# A nanobody against the YwqK antitoxin of Fusobacterium

A surface that mixes aromatic, aliphatic and charged side chains poses a double problem: a binder must cover the nonpolar groups without stranding the charges away from water or a partner. The target here, a YwqK family antitoxin from a Fusobacterium toxin-antitoxin system, displays such a mixture across its strands and adjoining loops.

Target sequence: MKKILCFFSLIFSFSFSQNIKLEESNGILLNKENKKPFTGTLKDGKDRQYFHKGRADGKWLSFYSNGKLKTIENWKDGKLDGKYIVYTEEGKKYMEIFYDKGIEDGHYKLFNLDGSPRIVGRFKNGKATGKWKRYN

Starting nanobody: EVQLQESGGGLVQAGGSLRLSCAASGRTLNLLIMGWFRQAPGKEREFVAEILWRVGIPYYADSVKGRFTISRDNAKNTVYLQMNSLKPEDTAVYYCAAETRGEPPYSYWGQGTQVTVSS

Predicted complex (target, then binder):
């Protein structure tokens, strides 16, 4: 199964995988047969992507081929909202970024692959705020 | 998904300056960090500088701090490395690299550009 890289790639790949015919129109995922906004979960193996009325919504999960969790994304009304987390294949967190309505807001943490801190800071409404630290 | 193209390398005398450029194309909306690394003959590749793409906060290796400046132009998807007060020890192939949301750190690399500093 192809990885889901963008909205257009998702539509084509998932249509073949799940026998659901989908298309994108103006940022909205539609059922191709009836042209209505899609509500439901697209599944590819353990990967899950929920849509509500054609927009990304809820918690999205992706997994490595070894079955371990790779990403957690939180969506609301088509925009990232809440934590965005990425793990290594060894299960260590290496990205944790907070979003509010698609804009960075809250902690911004990047880690080395061994789990040690690399860059730590904060955003407020998409602007850097407070101390930013890079570890070596 | 992201392609990187460096330019601006060359031969320069010690004490001189060069400016490197790296243009990113493809899925650039996911860019988190762009950076520069270098590798001298017979040595390990080493970090030079990086810039947080969204906010423009730069970080430098100690060996170049005060001499090199990284900057970016978001509209052109381009990162720059201004290298001043160059030393023979700065001689290396310089690589542009990019880190994107959802992928391992620094998953995309350019082909490299040679910088040679003569004494």
């Amino acid at each position: 199964m192809k990885k889901i890289l963008c909205f257009f790639s998702l539509i084509f790949s998932f249509s073949f995988s799940q026998n659901i015919k989908l298309e994108e129109s103006n940022g909205i995922l539609l059922n191709k047969e009836n042209k209505k906004p899609f509500t439901g979960t697209l599944k590819d193996g353990k990967d899950r992507q929920y849509f509500h009325k054609g927009r990304a919504d809820g918690k999205w999960l992706s997994f490595y081929s070894n079955g371990k969790l790779k990403t957690i994304e939180n969506w609301k009304d088509g925009k990232l909202d809440g934590k965005y987390i990425v793990y290594t294949e060894e299960g260590k967190k290496y990205m944790e970024i907070f979003y509010d309505k698609g804009i960075e807001d809250g902690h911004y943490k990047l880690f080395n692959l061994d789990g040690s801190p690399r860059i730590v800071g904060r955003f407020k409404n998409g602007k850097a705020t407070g101390k930013w630290k890079r570890y070596n | 998904e992201v392609q990187l193209q460096e330019s601006g390398g060359g031969l320069v005398q010690a004490g001189g300056s060069l400016r490197l450029s790296c243009a990113a194309s493809g899925r650039t909306l996911n860019l988190l960090i762009m950076g520069w690394f270098r590798q001298a003959p017979g040595k390990e590749r080493e970090f030079v500088a990086e810039i947080l793409w969204r906010v423009g906060i730069p970080y430098y290796a100690d060996s170049v701090k005060g001499r090199f400046t990284i900057s970016r132009d978001n509209a052109k998807n381009t990162v720059y490395l201004q290298m001043n007060s160059l030393k023979p020890e700065d001689t290396a192939v310089y690589y542009c690299a990019a880190e994107t949301r959802g992928e391992p750190p620094y998953s995309y690399w350019g082909q490299g550009t040679q910088v040679t500093v003569s004494s």

Numbering is sequential along each chain and follows no antibody scheme. All structures and effects described here are computed, and none has been confirmed by experiment.

At the outset, the binder's first recognition loop, CDR1, lies against target C6, M95, I97 and L110. CDR2 covers target I119, F123 and W132 and reaches E104 and R134, while CDR3 meets target Y84, Y94 and R118. Each variant is made from and compared with the reference, the best design up to that point.

## L32Y/L52I

L32Y/L52I is predicted to weaken binding greatly. In the reference, binder L32 in CDR1 rests on target M95 and I97, and binder L52 in CDR2 on target I119 and W132. The variant cannot be placed reliably on the target. The bulk of tyrosine or the branching of isoleucine near the backbone may spoil the fit, but the two effects cannot be separated.

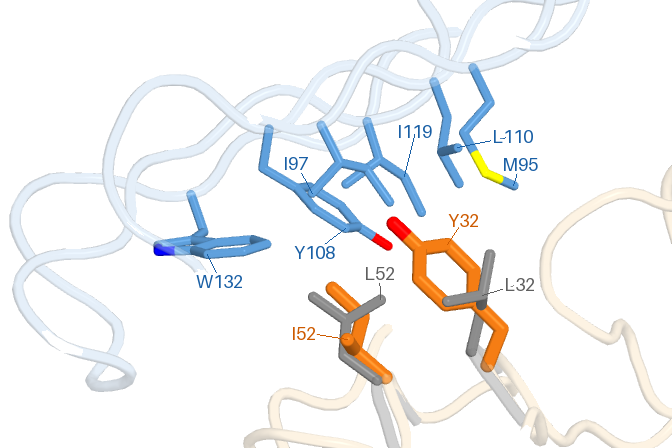
L32Y/L52I near target M95, I97, I119 and W132, with old side chains gray, new ones orange and target residues blue. These views use one predicted model apiece and draw its polar contacts as dashes; some don't hold up in repeat predictions, and the text doesn't count them.

## E103Y/P105G

With E103Y/P105G in CDR3, predicted affinity increases. Beforehand, the backbone of binder E103 hydrogen-bonds to target Y94, and binder P105 lies against target Y94 and L113. Afterward, the G105 backbone makes the bond to target Y94, and binder E99 gains one to the same residue. The new Y103 only grazes target K70, Y94 and M95.

Replacing proline with glycine frees a backbone amide and adds flexibility, which may let the loop settle around target Y94, although neither mutation is tested alone. Both are carried forward in the new reference.

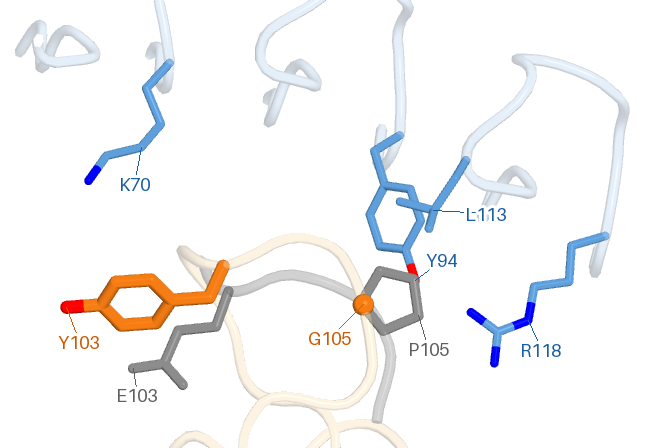
E103Y/P105G with target K70, Y94, L113 and R118.

## R27L/R54N

The R27L/R54N variant is predicted to bind more weakly. In CDR1, binder R27 hydrogen-bonds to the backbone of target L5 and touches C6, whereas leucine lies against target K2 and C6. In CDR2, binder R54 forms a salt bridge with target E104, rests on F123 and bonds to the G126 backbone. The shorter, neutral asparagine offers only a hydrogen bond to target E104. Either lost arginine could contribute on this comparison alone.

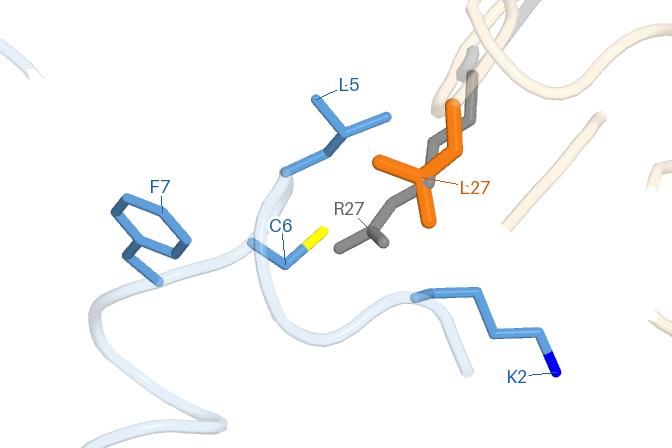
R27L with target K2, L5, C6 and F7.

## L32K/Y106K

Predicted binding is far weaker with L32K/Y106K. In the reference, binder L32 contacts target M95, and binder Y106 in CDR3 just brushes target R118. No dependable binding geometry emerges for the variant. One lysine would bring charge to a nonpolar patch and the other would approach a like charge, so either is a plausible cause.

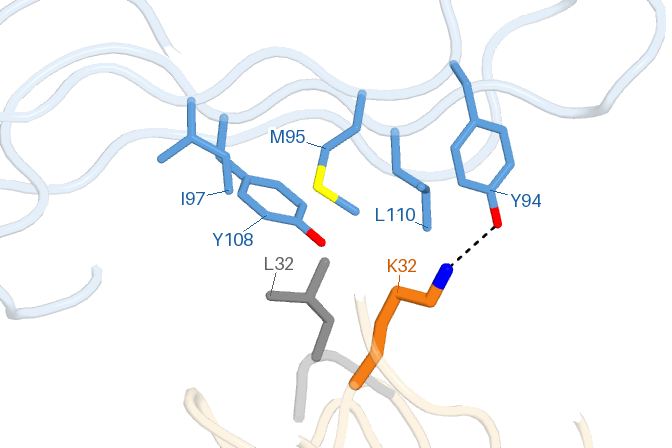
L32K with target Y94, M95, I97, Y108 and L110.

## R27L

R27L alone leaves predicted affinity essentially unchanged. The arginine's contacts with target L5 and C6 disappear and leucine finds no lasting partner, while binder L32 gains contact with target L110. The arginine thus seems dispensable, which points to R54N as the likelier liability in R27L/R54N. Like other neutral changes, R27L is not carried forward.

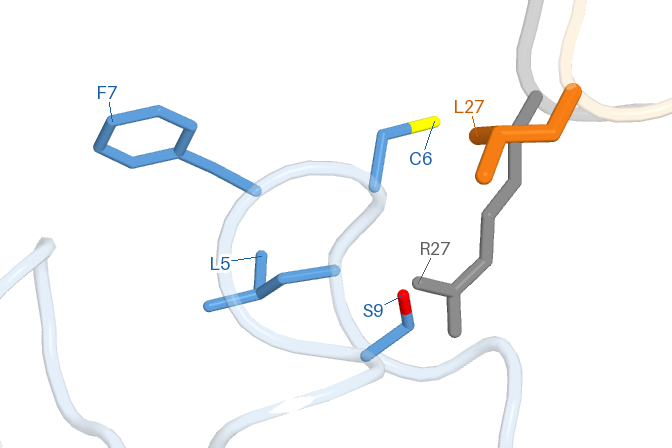
R27L with target L5, C6, F7 and S9.

## I57A/Y59N

The CDR2 variant I57A/Y59N is predicted to bind about as tightly as the reference. Binder I57 lies on target W132, whereas alanine only skims target R134. Asparagine at binder position 59 stays against target R134, as tyrosine does. This stretch of the loop appears not to need large side chains.

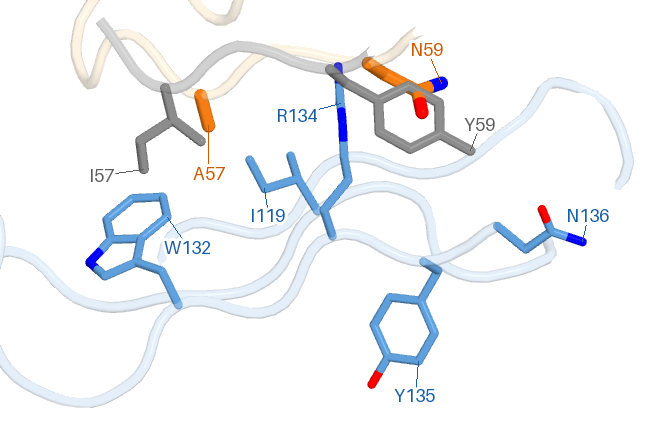
I57A/Y59N with target I119, W132, R134 and N136.

## E50V/R54Y

Predicted affinity decreases sharply with E50V/R54Y. In the reference, binder E50 forms salt bridges with target R118 and R134, and binder R54 with target E104. The mutations remove both CDR2 charges, and the variant has no trustworthy placement. Lost charge complementarity is a reasonable inference, though each mutation's share is unknown.

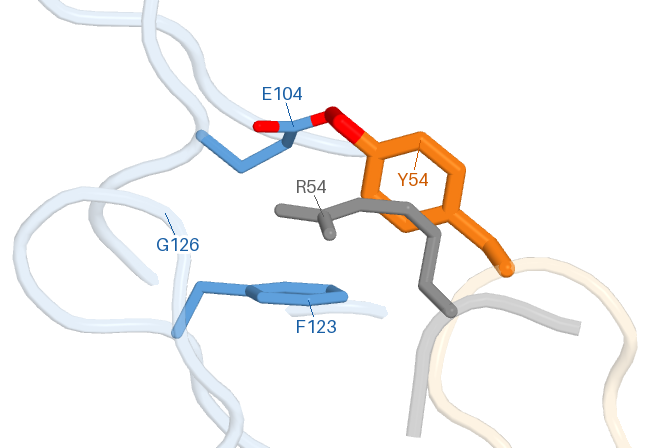
R54Y with target E104, F123 and G126.

## R54S/G105Y

R54S/G105Y makes little difference to predicted binding. Serine gives up the contacts of binder R54 with target E104, F123 and G126. Binder Y105 trades the glycine's backbone bond to target Y94 for packing against target Y94, N112 and L113, plus hydrogen bonds to the F111 and L113 backbone.

The binder also shifts. Its L32 gains target Y94 and L110 and its R101 gains target M95, while its R27, I33 and G102 lose contacts with target C6, L110 and Y84, respectively. Gains and losses may roughly cancel, and the reference stands.

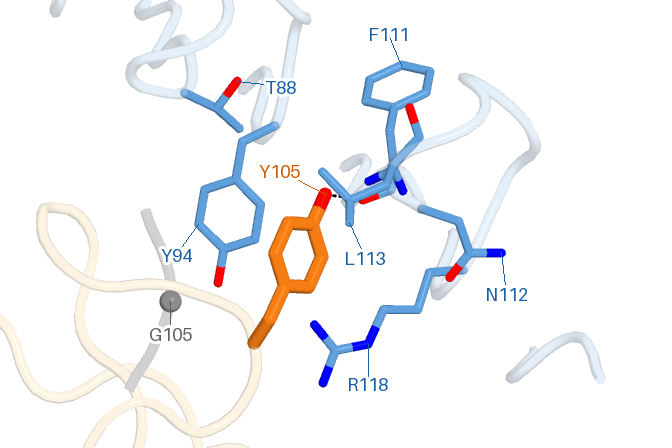
G105Y with target Y94, F111, N112 and L113.

## R27I

Predicted affinity holds level with R27I. Isoleucine keeps neither of the arginine's contacts with target L5 and C6, and binder I33 loses its packing against target L110. As with leucine, a grip on this helical segment of the target seems to count for little.

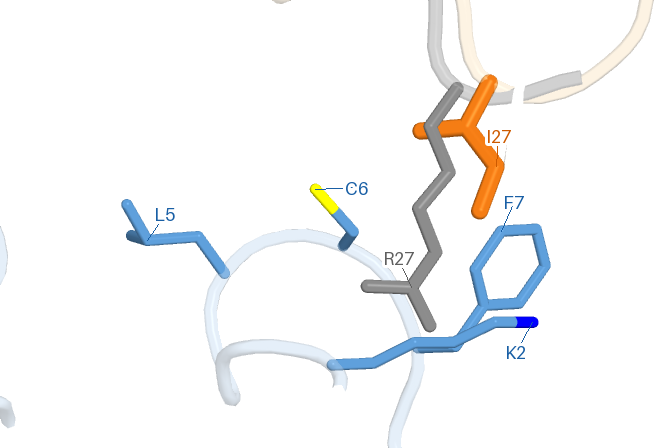
R27I with target K2, L5, C6 and F7.

## L32Q

L32Q is predicted neither to strengthen nor to weaken binding appreciably. The binder exchanges nonpolar contact with target M95 for a hydrogen bond to target Y108. Position 32 therefore accepts a neutral polar side chain, perhaps because the new bond repays the lost packing.

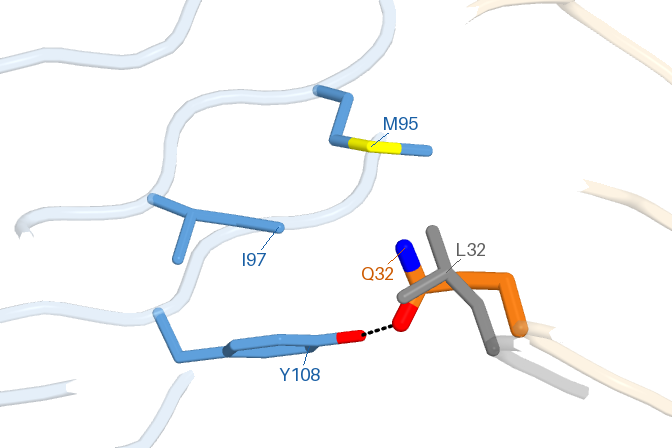
L32Q with target M95, I97 and Y108.

## E50Y/G105Y

The E50Y/G105Y variant is predicted to bind much more weakly. In the reference, binder E50 pairs with target R118 and R134, and the binder G105 backbone bonds to target Y94. The variant's geometry is too uncertain to assign new contacts. Since G105Y is tolerated alongside R54S, suspicion falls mainly on replacing the carboxylate with a bulky neutral ring.

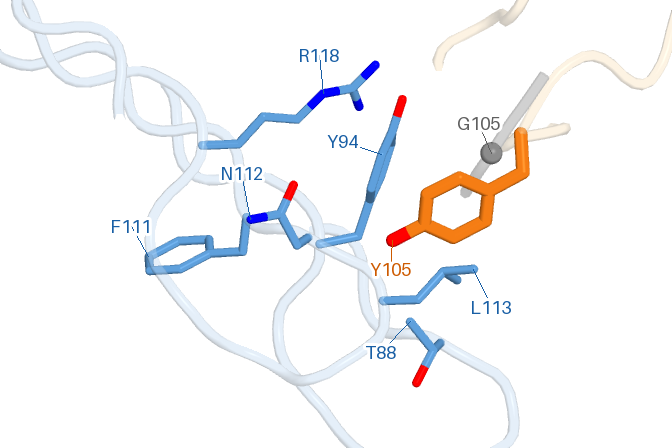
G105Y with target T88, Y94, L113 and R118.

## R54S

On its own, R54S is predicted to weaken binding. Serine scarcely reaches target E104 and F123, so the salt bridge and the bond to the target G126 backbone are gone. Elsewhere, binder E50 loses packing against target R134, and binder Y59 gains target I119. The arginine's charge and reach probably both help, and the neutral result of R54S/G105Y suggests that Y105 can compensate for their loss.

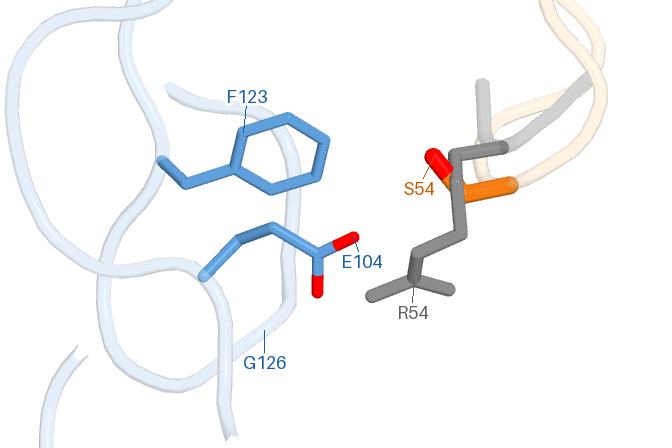
R54S with target E104, F123 and G126.

## E99F/R101F

With E99F/R101F in CDR3, predicted binding is much weaker. In the reference, binder E99 hydrogen-bonds to target Y94 and forms a salt bridge with target R118, while binder R101 lies along target Y84. The variant finds no well-defined position. Phenylalanine might seem suited to these aromatic neighbors, but it cannot replace the glutamate's polar bonds. That loss may explain the result, as may a poor fit of either ring.

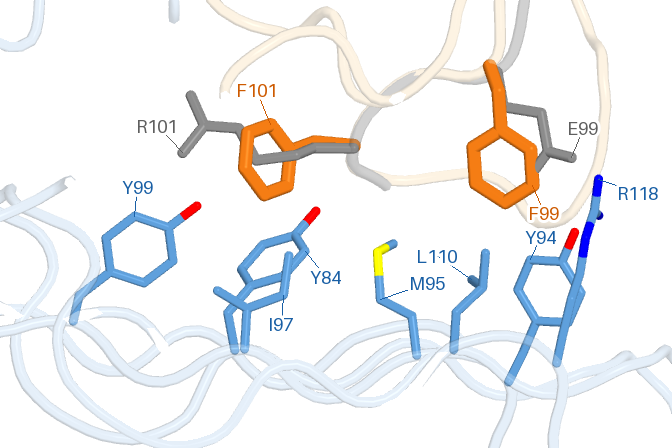
E99F/R101F with target Y84, Y94, Y99 and R118.

## Y59E

Y59E leaves predicted binding much as it is. The glutamate keeps the tyrosine's packing against target R134 and adds a salt bridge, and binder I57 also comes against that arginine. The extra ion pair may bring little because binder E50 already pairs with target R134, and because a carboxylate is costly to take out of water.

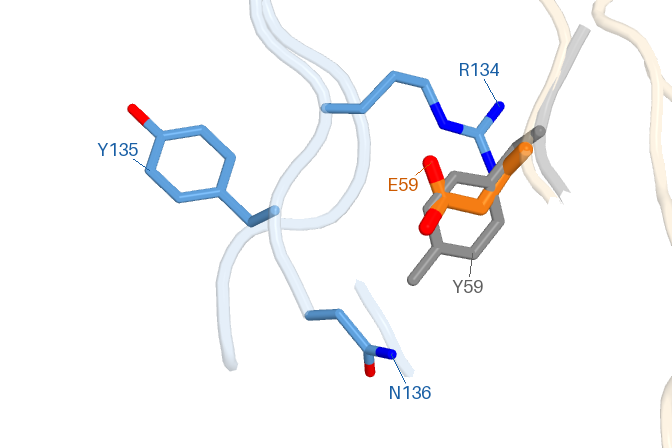
Y59E with target R134, Y135 and N136.

## E50W/P104M

E50W/P104M is predicted to weaken binding severely. Binder W50 lies against target I119 but lacks the glutamate's salt bridges to target R118 and R134. In CDR3, binder M104 keeps the proline's contacts with target T88 and Y94 and extends to V86 and L113. The backbone of binder P58 also gains a hydrogen bond to target R134.

These additions apparently cannot offset the lost charge pairing. That reading fits every variant lacking E50, although a penalty from methionine cannot be excluded.

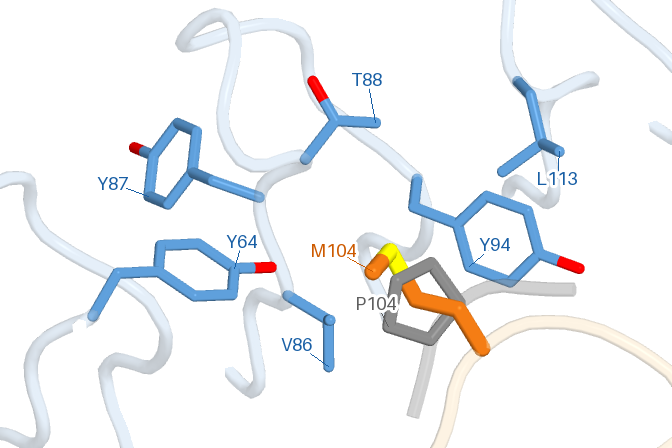
P104M with target V86, T88, Y94 and L113.

## P104A

P104A is predicted to strengthen binding greatly. Alanine touches the same target residues as proline, T88 and Y94, so its own contacts do not explain the gain. The differences lie nearby: binder E99 now packs against target Y94, and binder Y103 against target K70. Removing the proline ring may let CDR3 seat more closely while a methyl group preserves the local packing. This variant becomes the reference.

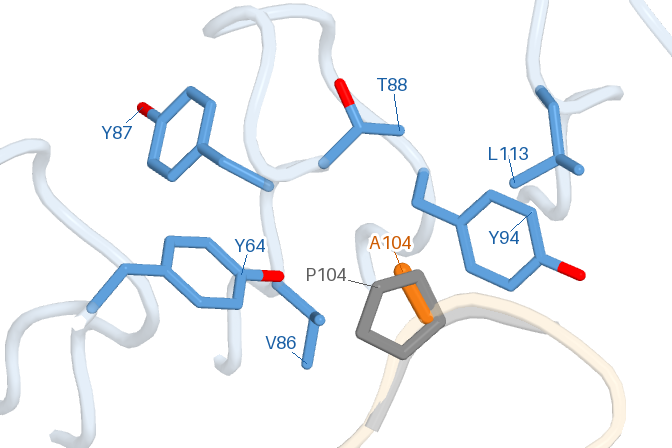
P104A with target V86, T88, Y94 and L113.

## L29F/S107A

Predicted affinity is about the same with L29F/S107A. Neither binder position, 29 in CDR1 or 107 in CDR3, engages the target consistently before or after mutation. Binder R27 loses its contact with target C6 at no evident cost.

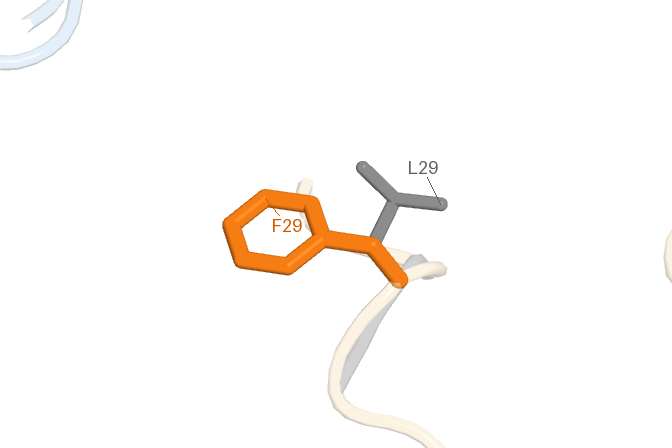
L29F, with no target residue close enough to be drawn.

## L29F

L29F alone has no appreciable effect on predicted binding. Phenylalanine, like leucine, makes no persistent contact with the target, so its added nonpolar surface presumably goes unused. The reference is unchanged.

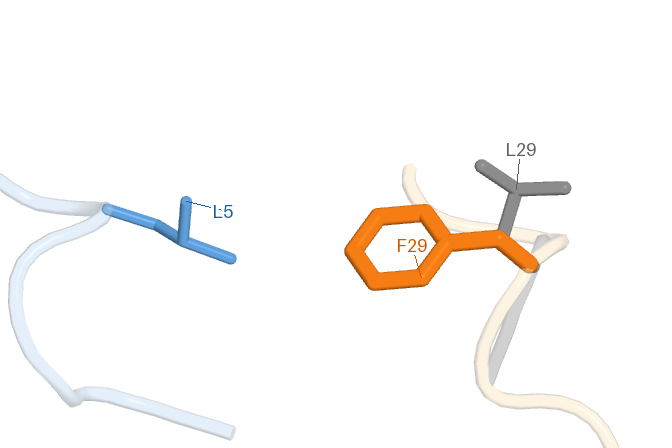
L29F with target L5.

## What this target asks of a binder

The best design overall is E103Y/P104A/G105-containing nanobody, made by the mutations E103Y/P104A/P105G. It is predicted to bind far more tightly than the starting design, and its interface is modelled with confidence.

Final sequence: EVQLQESGGGLVQAGGSLRLSCAASGRTLNLLIMGWFRQAPGKEREFVAEILWRVGIPYYADSVKGRFTISRDNAKNTVYLQMNSLKPEDTAVYYCAAETRGYAGYSYWGQGTQVTVSS

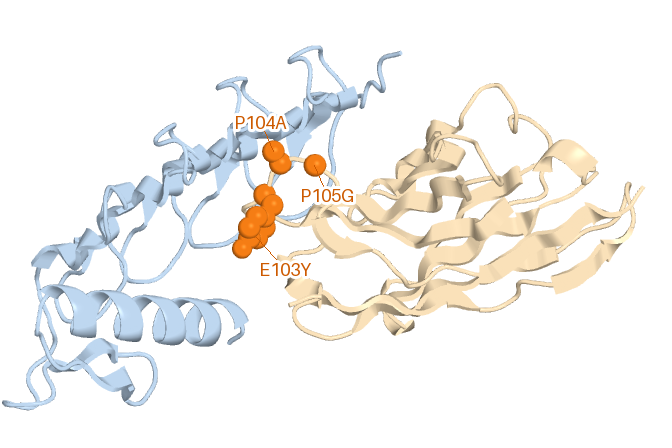
The whole final complex, with the target pale blue, the binder pale orange and the side chains that differ from the start as orange spheres.

The predictions favor complementary charges around a nonpolar patch. Acidic binder E50 faces target R118 and R134, acidic E99 engages target R118 and Y94, and the long, basic R54 reaches target E104 and F123. Of these three binder positions, only 54 is tested alone. Binder L52 and V55 cover target I119, F123 and W132, and binder R101 and G102 hold target Y84, though their individual contributions are not isolated.

In CDR3, the predictions favor tyrosine at 103 followed by alanine and glycine in place of the prolines, an arrangement that fits around target Y94 and reaches K70. Binder positions 27, 29, 57, 59 and 107 tolerate the substitutions tried without gain, and position 32 accepts leucine or glutamine.

The predictions disfavor shortening R54 without compensation, as well as the combinations that put hydrophobic residues at 50 or at 99 and 101, tyrosine at 32 with isoleucine at 52, or lysines at 32 and 106. At this site, predicted affinity is best served by keeping the charges paired and adjusting the CDR3 backbone.